# Side chains at the interface: a minibinder for BnaC03g15900D

The target was the Brassica protein BnaC03g15900D.

Target sequence: MADEATRTAFLEIQASMIDLTGKLKQVQTQMRNKEGDRKRAYLTLEELRPLPEDTNTYKSIGRTFLLEPKSVLEAEQEQKFKDSEATIASLQTSKENLEKKIAEVENSLKELLQQEPGIARQIMSMSM

Starting minibinder: SSDDELLIEVALVLILFLLGPIPPKKAARKIKKLLKKLSPENKKKVRKVFRKLAGDDEEAVEIVESED

Computed backbone of the complex, before any changes:
């Protein structure tokens, strides 16, 4: 009866941790992707800056290149940079929220182990 | 006692390692810090359990099994 309540609490902690960890990994992957997008936009702007305004510049669209004025290409890259920054900020907030929830679940697990020291003893006996 | 609380912390790290939120090398480093505070008997027990759970990750096992 007490063992059943303890088993249920442990399974809920396990399910929560698996769910939260999966979501955190997804957010971290999205952040890395958007950080790359931001960096590429920044580097493109760095390459465009020294060019004369009348330079023939081209935008890649699929397998083709389209002539596009330097100022338009710069504006597009500036917008991509700003959009990437906004997305990264939103993802950072989501990451911090998930990390807080994971810490709460970790603390619940610690409390369960303190209340039920038999669990820790079972784990240590696995070497036998 | 001091070892009882430390063994609860070890169990916490091992469960988190098994569930997947922490990678093997991070778990190994956390276990290593706790080993420094444990009795020699409990150090041996913890090292055996970690080796059994970590399996083929020899870098993580080496972290836990190396001397301070």
């Amino acid at each position: 009866m007490a063992d059943e309540a303890t088993r249920t609490a442990f399974l809920e902690i396990q399910a929560s941790m698996i769910d939260l960890t999966g979501k955190l990994k997804q957010v971290q992957t999205q952040m890395r992707n958007k950080e790359g997008d931001r960096k590429r936009a920044y580097l493109t702007l760095e390459e465009l800056r020294p060019l004369p305004e009348d330079t023939n510049t081209y935008k890649s669209i699929g397998r083709t290149f389209l002539l596009e004025p330097k100022s338009v290409l710069e504006a597009e890259q500036e917008q991509k940079f700003k959009d990437s920054e906004a997305t990264i900020a939103s993802l950072q907030t989501s990451k911090e929220n998930l990390e807080k929830k994971i810490a709460e679940v970790e603390n619940s697990l610690k409390e369960l182990l303190q209340q039920e020291p038999g669990i820790a003893r079972q784990i240590m006996s696995m070497s036998m | 006692s001091s070892d009882d609380e430390l063994l609860i912390e070890v169990a916490l790290v091992l469960i988190l390692f098994l569930l997947g939120p922490i990678p093997p090398k991070k778990a190994a480093r956390k276990i290593k810090k706790l080993l420094k505070k444990l009795s020699p008997e409990n150090k041996k027990k913890v090292r055996k359990v970690f080796r059994k759970l970590a399996g083929d990750d020899e870098e993580a096992v080496e972290i836990v099994e190396s001397e301070d």

All structures and effects described here come from computational prediction rather than measurement, and real binding may differ.

## The binder's loop and its first and third helices

The first trial was Pro21Lys, and its predicted effect on affinity was detrimental. Pro21, in the loop after the binder's first helix, had rested against target Met17. Lysine kept that contact, reached target Ile102 and formed a salt bridge with target Glu106, while binder Lys48 lost touch with target Ser127. The added contacts did not explain the decline, although an exposed salt bridge often gains little once the side chains have given up water and mobility.

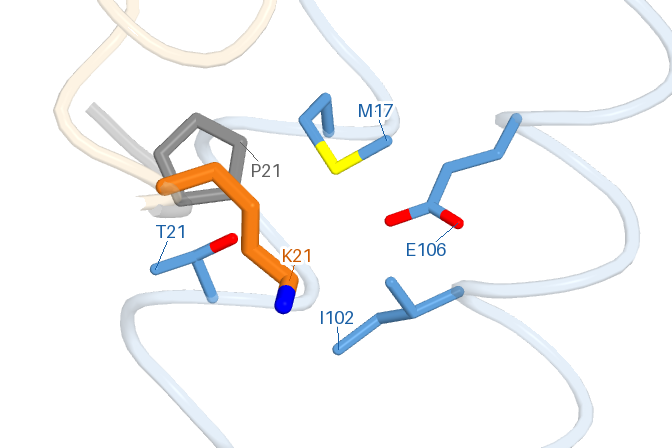
Pro21Lys with target Met17, Thr21, Ile102 and Glu106, in the close-up colours of gray for the old side chain, orange for the new and blue for the target. Only one of the repeated predictions is pictured each time, with dashes for its possible hydrogen bonds; the text counts only contacts that most of the models share.

The predicted affinity of the Leu12Lys variant, set against the current lead, came out far behind. Leu12, on the first helix, had nestled among target Leu109, Lys110 and Leu113. With lysine there, the binder could not be placed reliably on the target. A positive charge was probably unwelcome between target leucines and beside another lysine.

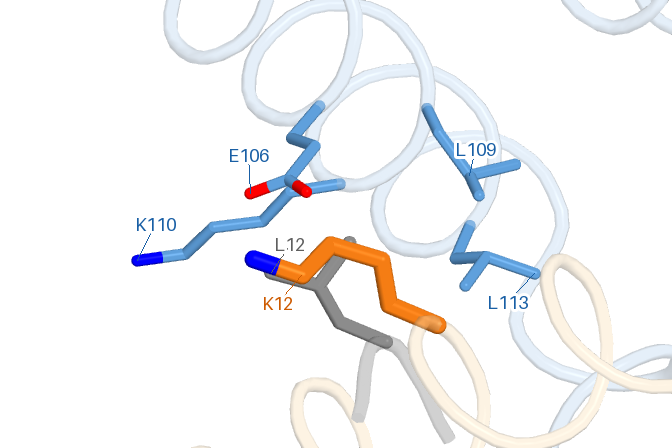
Leu12Lys with target Glu106, Leu109, Lys110 and Leu113.

Predicted affinity for the Lys52Met variant stayed about the same. Lys52, on the third helix, had made a hydrogen bond to the backbone of target Met126. Methionine made a nonpolar contact with that residue instead, apparently an even trade.

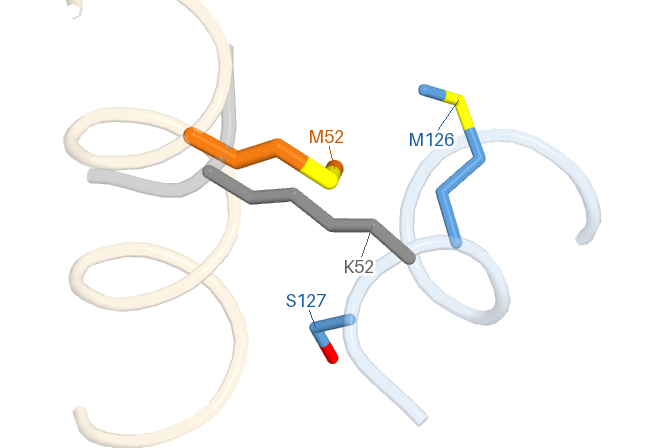
Lys52Met with target Met126 and Ser127.

Following Leu14Ala, the modelled complex was less stable. Leu14, on the binder's first helix, had only grazed target Ile123 and Met124, and alanine grazed just Ile123. On the third helix, Lys48 and Val49 lost target Ser127, and Lys52 lost its hydrogen bond. Leu14 may therefore have mattered as a support for neighboring parts of the binder, despite its light contact with the target.

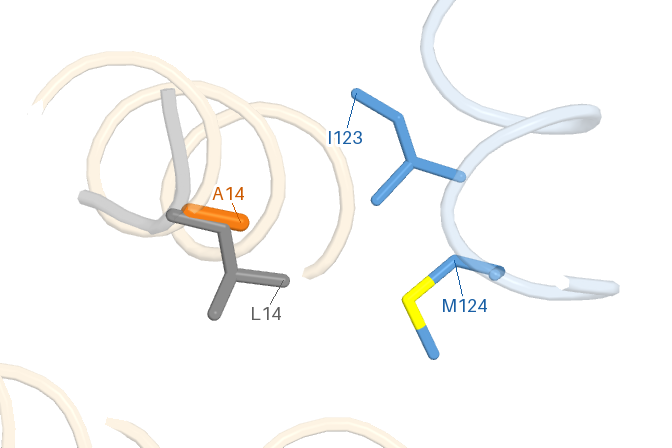
Leu14Ala with target Ile123 and Met124.

The Val49Trp variant showed poorer predicted binding. Val49, on the third helix, had sat against target Met124 and Ser127, and tryptophan kept only Met124. Binder Leu14 gained contact with Met124, but binder Val10 lost it, and Lys48 and Lys52 lost their links to the target. The large ring seemed to rearrange a region that valine already fitted.

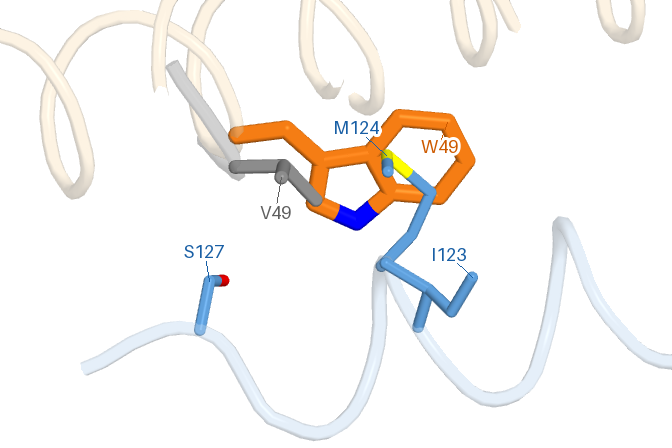
Val49Trp with target Ile123, Met124 and Ser127.

## The binding face of the first helix

For Leu19Ala, the predicted effect on affinity was detrimental. Leu19, near the end of the first helix, had covered target Gln14 and Met17, whereas alanine touched target Ile18 instead. Binder Leu12 also lost target Lys110, and binder Lys48 lost target Ser127. A methyl group probably buried too little surface to replace the leucine.

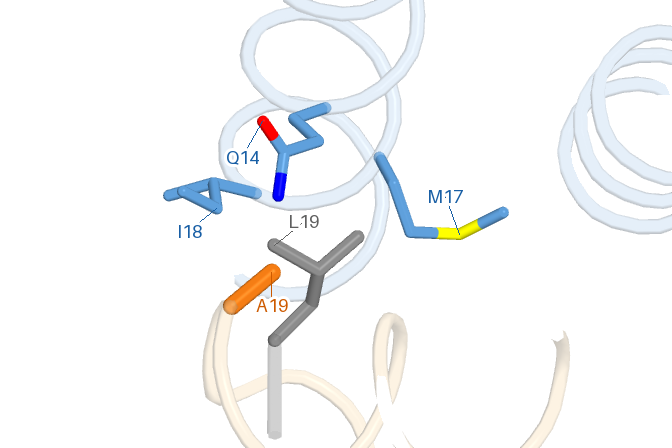
Leu19Ala with target Gln14, Met17 and Ile18.

Set against the current lead, the Ile8Leu variant came out behind in predicted affinity. Both side chains, early in the first helix, lay against target Leu113 and Gln114, but farther along, binder Leu19 lost target Met17. These isomers differ in where they branch, and the change of shape may have shifted how the helix sat.

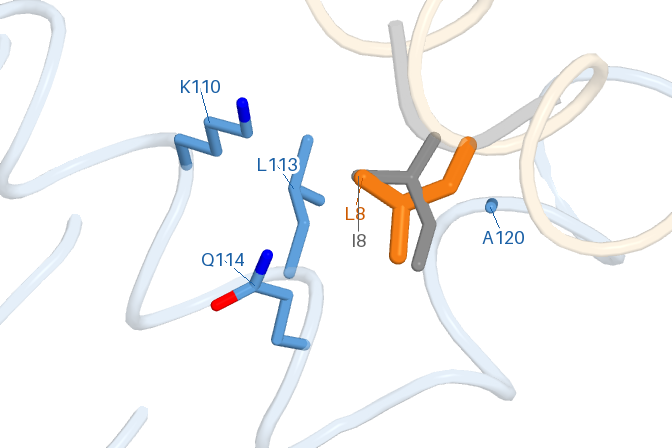
Ile8Leu with target Lys110, Leu113, Gln114 and Ala120.

## The third helix and the end of the target chain

Predicted affinity for the Leu53Pro variant went down sharply. Leu53 had merely brushed target Met126, yet the proline variant had no dependable binding arrangement. Proline lacks the backbone amide hydrogen needed within a helix, so distortion of the third helix was a likelier cause than the loss of so light a contact.

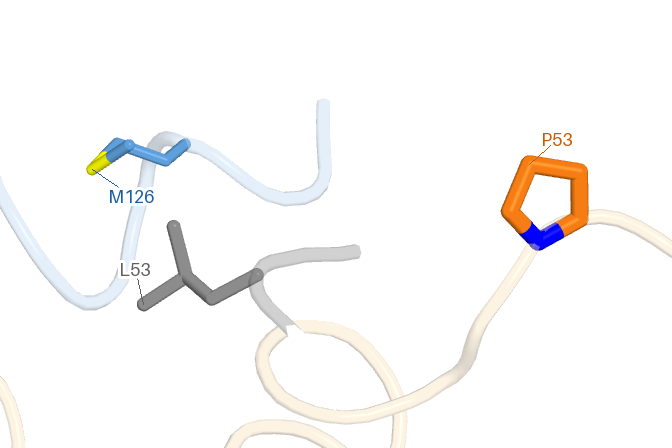
Leu53Pro, laid onto the earlier design's pose, with target Met126.

After Lys52Phe, the modelled complex was about as stable as before. The aromatic ring lay against target Met126 and Ser127, replacing lysine's hydrogen bond to the Met126 backbone. As with methionine, nonpolar contact here seemed to be worth about as much as the polar one.

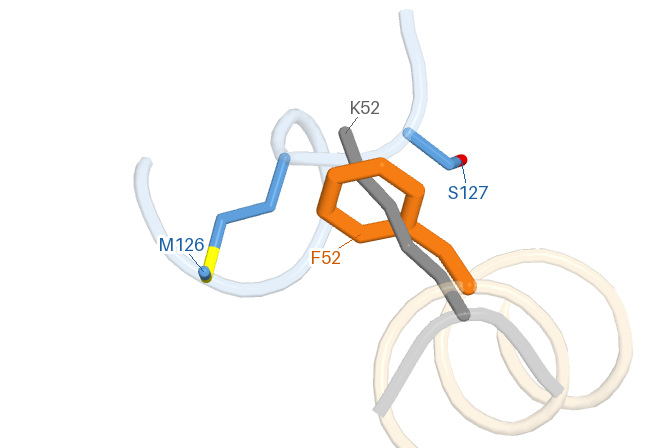
Lys52Phe with target Met126 and Ser127.

The Lys48Asp variant showed essentially unchanged predicted binding. Lys48 had leaned on target Ser127, which the shorter aspartate hardly reached. Since the mutation also reversed the charge, neither that contact nor the positive charge appeared important. The starting design remained the current lead.

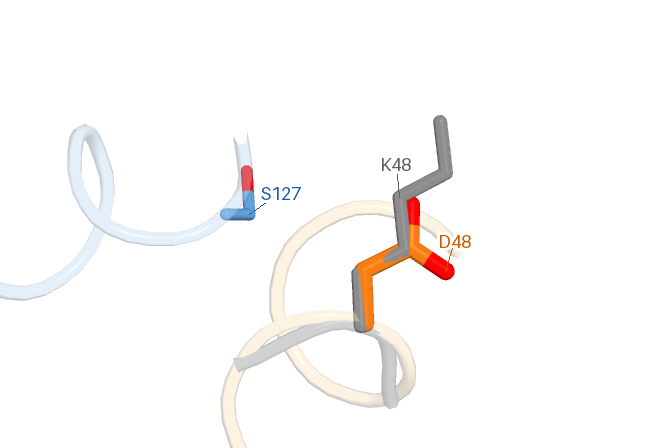
Lys48Asp with target Ser127.

## The first helix and the adjoining loop

The effect of Leu19Trp on affinity was predicted to be beneficial. Tryptophan kept leucine's contacts with target Gln14 and Met17 and extended to target Phe10, Ile13 and Leu109. Its broad ring thus joined residues from distant stretches of the target sequence, probably burying nonpolar surface that leucine could not reach. This variant became the current lead, and Trp19 was carried forward.

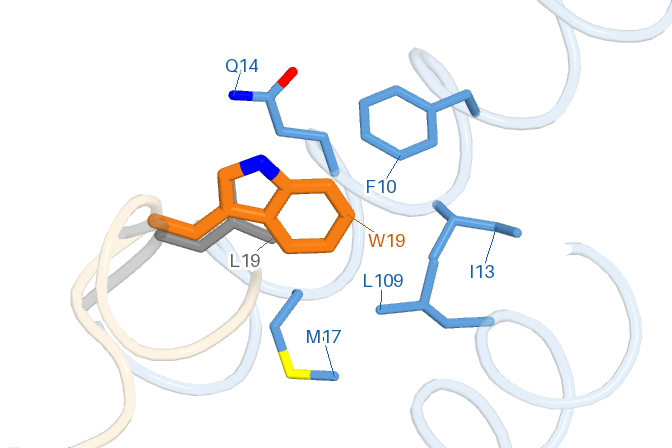
Leu19Trp with target Phe10, Ile13, Gln14, Met17 and Leu109.

The predicted affinity of the Ala11Lys variant fell far behind that of the current lead. Ala11, on the first helix, had faced target Ala120, and lysine still touched it. Binder Ile8 gained target Lys110 and binder Lys52 gained target Met128, but binder Leu12, Leu14 and Val49 lost target Leu113, Ile123 and Ser127, respectively. Facing alanines let helices approach closely, and a long, charged side chain probably disturbed that fit.

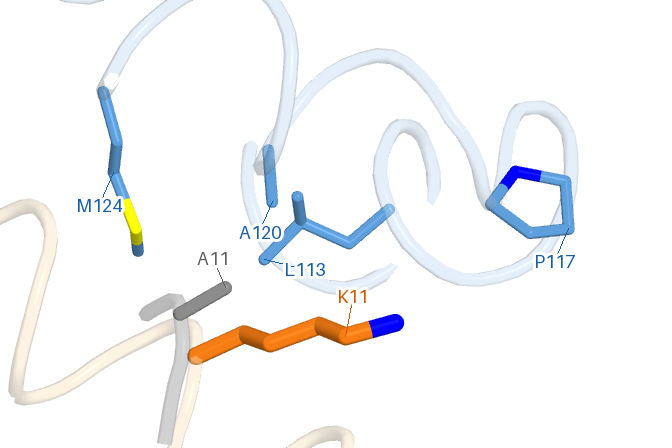
Ala11Lys with target Leu113, Pro117, Ala120 and Met124.

Predicted affinity for the Pro21His variant stayed roughly level. In the current lead, the loop proline touched target Met17 and Thr21. Histidine kept both and added a hydrogen bond to the threonine. That bond may simply have replaced bonds to water, leaving no net gain.

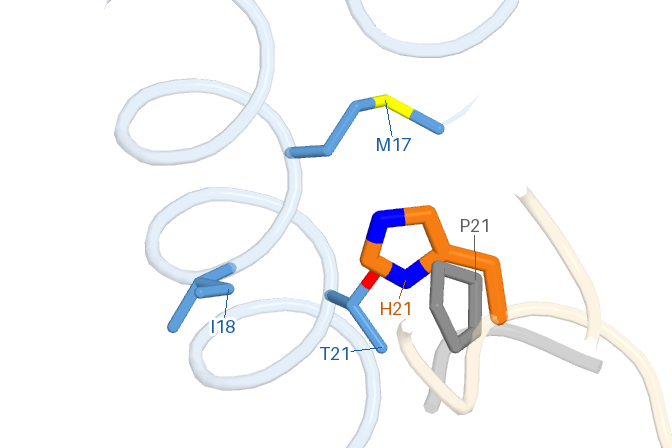
Pro21His with target Met17, Ile18 and Thr21.

## Position 48 on the third helix

With Lys48Arg, the stability of the modelled complex was little changed. Arginine kept the positive charge but, unlike lysine at target Ser127, held no lasting contact. Binder Glu5 gained a hydrogen bond to target Gln114, while binder Leu12 lost target Leu113, Val49 lost target Ser127, and Lys52 lost its backbone hydrogen bond. These shifts were apparently minor or offset one another.

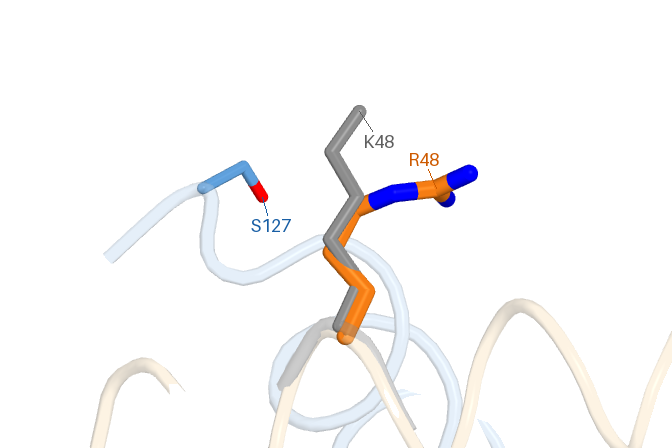
Lys48Arg with target Ser127.

The Lys48Glu variant showed much the same predicted binding as the current lead. Glutamate also gave up target Ser127 without finding a stable partner. Binder Val49 moved from target Ser127 to Met126, and the hydrogen bond from binder Lys52 disappeared. With either charge tolerated, position 48 looked peripheral to the interface.

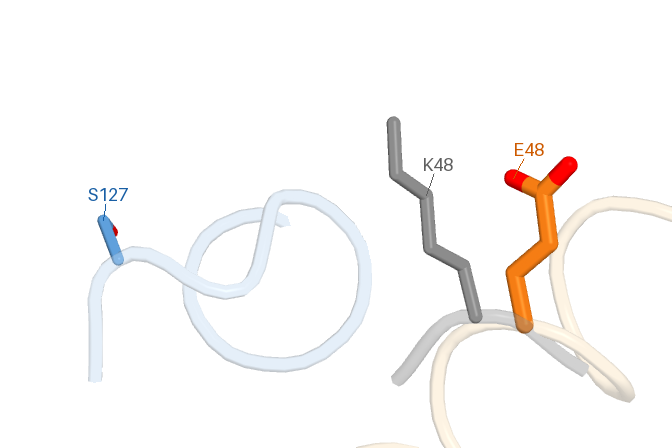
Lys48Glu with target Ser127.

## Along the first helix and into the loop

For Trp19Ser, the expected effect on affinity was detrimental. Serine retained target Met17 but gave up Phe10, Ile13, Gln14 and Leu109. Binder Leu14 also lost target Ile123, and binder Val49 lost target Ser127. Together with the alanine result, this suggested that position 19 needed a large nonpolar surface.

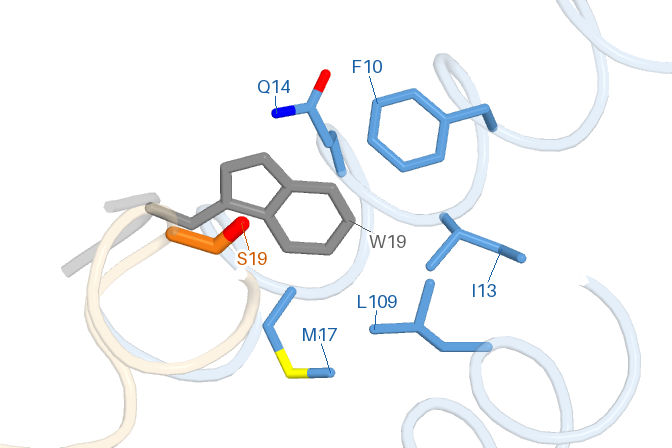
Trp19Ser with target Phe10, Ile13, Gln14, Met17 and Leu109.

Compared with the current lead, the Leu7Trp variant came out behind in predicted affinity. Leu7, near the start of the first helix, had skimmed target Ala120 and Met124. Tryptophan pressed more firmly on Met124, while binder Val49 lost target Ser127. The contacts gave no clear explanation, though the ring may have crowded this region, as suspected at position 49.

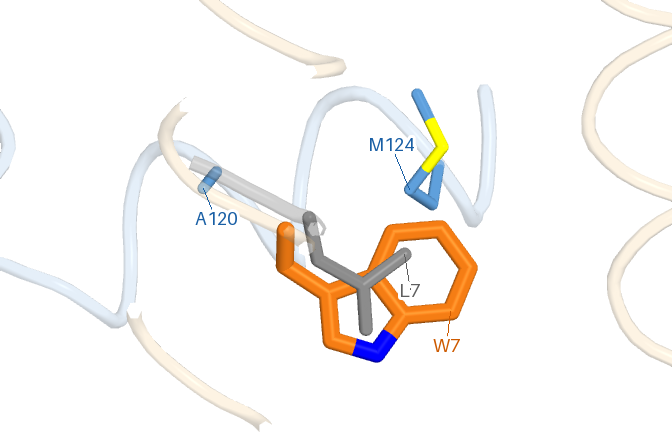
Leu7Trp with target Ala120 and Met124.

Predicted affinity for the Pro21Ala variant went up. Alanine kept proline's contact with target Met17 but lost Thr21, and binder Lys52 no longer nestled against target Met126, although its hydrogen bond remained. Contacts alone did not account for the gain. Alanine may have relaxed the loop backbone without the bulk or polarity of lysine or histidine. The variant became the current lead, carrying both Trp19 and Ala21.

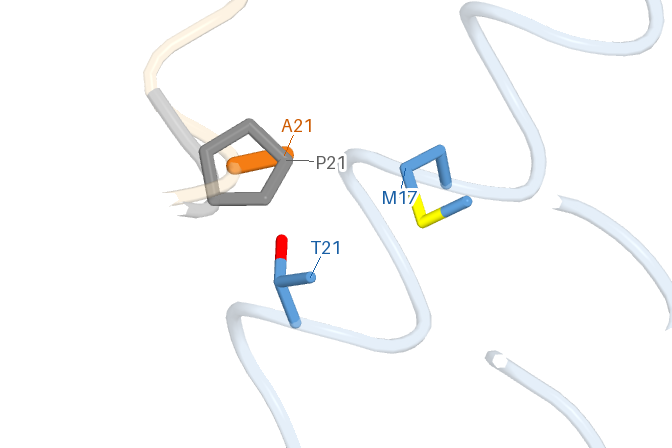
Pro21Ala with target Met17 and Thr21.

Following Leu12Gln, the modelled complex was about equally stable. Leucine had touched target Leu109 and Leu113, whereas glutamine kept Leu109 and made a hydrogen bond to the backbone of target Glu106. Binder Val10 gained target Met124 and binder Leu16 gained target Leu109, while binder Val46 lost Met124 and binder Glu9 lost its salt bridge to target Lys110. A neutral polar group with a partner was evidently tolerated, pointing to charge as the likely problem with lysine here. The current lead kept Leu12.

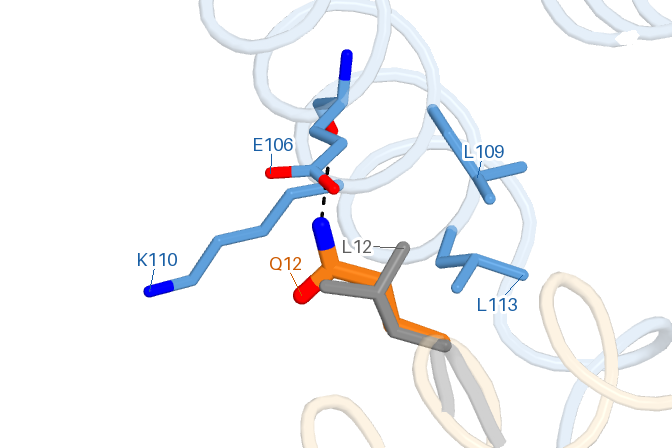
Leu12Gln with target Glu106, Leu109, Lys110 and Leu113.

## The interface as a whole

The best design was Leu19Trp+Pro21Ala. Its interface was modelled with confidence, and its predicted binding was far better than that of the starting design.

Final sequence: SSDDELLIEVALVLILFLWGAIPPKKAARKIKKLLKKLSPENKKKVRKVFRKLAGDDEEAVEIVESED

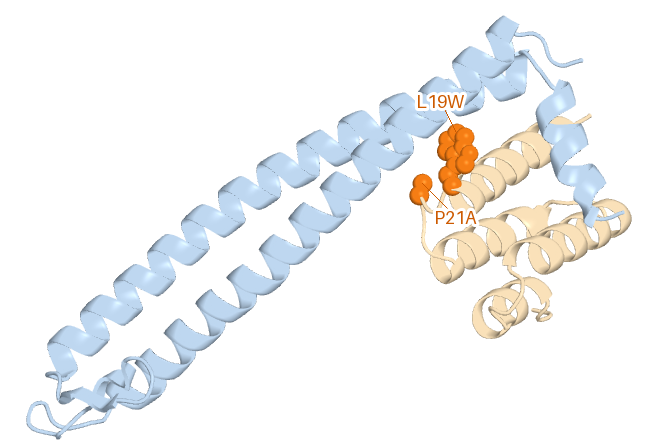
The whole final complex, with the target in pale blue, the binder in pale orange and the side chains that differ from the start as orange spheres.

The predictions favored a largely nonpolar first helix as the center of the interface. Position 19 did best with a large aromatic side chain spanning target Phe10, Ile13, Gln14, Met17 and Leu109. Position 8 preferred isoleucine to leucine against target Leu113 and Gln114, position 11 favored a small residue opposite target Ala120, and position 14 preferred leucine to alanine beside target Ile123. Position 12 accepted uncharged leucine or glutamine next to target Leu109. In the loop, alanine did best at position 21.

Other contacts were present but never tested directly. Binder Ile15 lay against target Phe10, Leu109, Leu113 and Ile123, and binder Leu16 against target Met17 and Glu106. Binder Glu5 and Glu9 made polar links to target Gln114 and Lys110, respectively.

The third helix covered target Met124, Met126 and Ser127 through Val46, Val49, Lys52 and Leu53. The predictions favored compact valine at position 49, but allowed either charge at 48 and lysine, methionine or phenylalanine at 52.

The changes to avoid, by these predictions, were above all lysine at 11 or 12 and proline at 53, followed by small residues at 14 or 19, tryptophan at 7 or 49, leucine at 8 and lysine at 21. Overall, they favored nonpolar bulk where the target had room for it, and small side chains where the helices came close.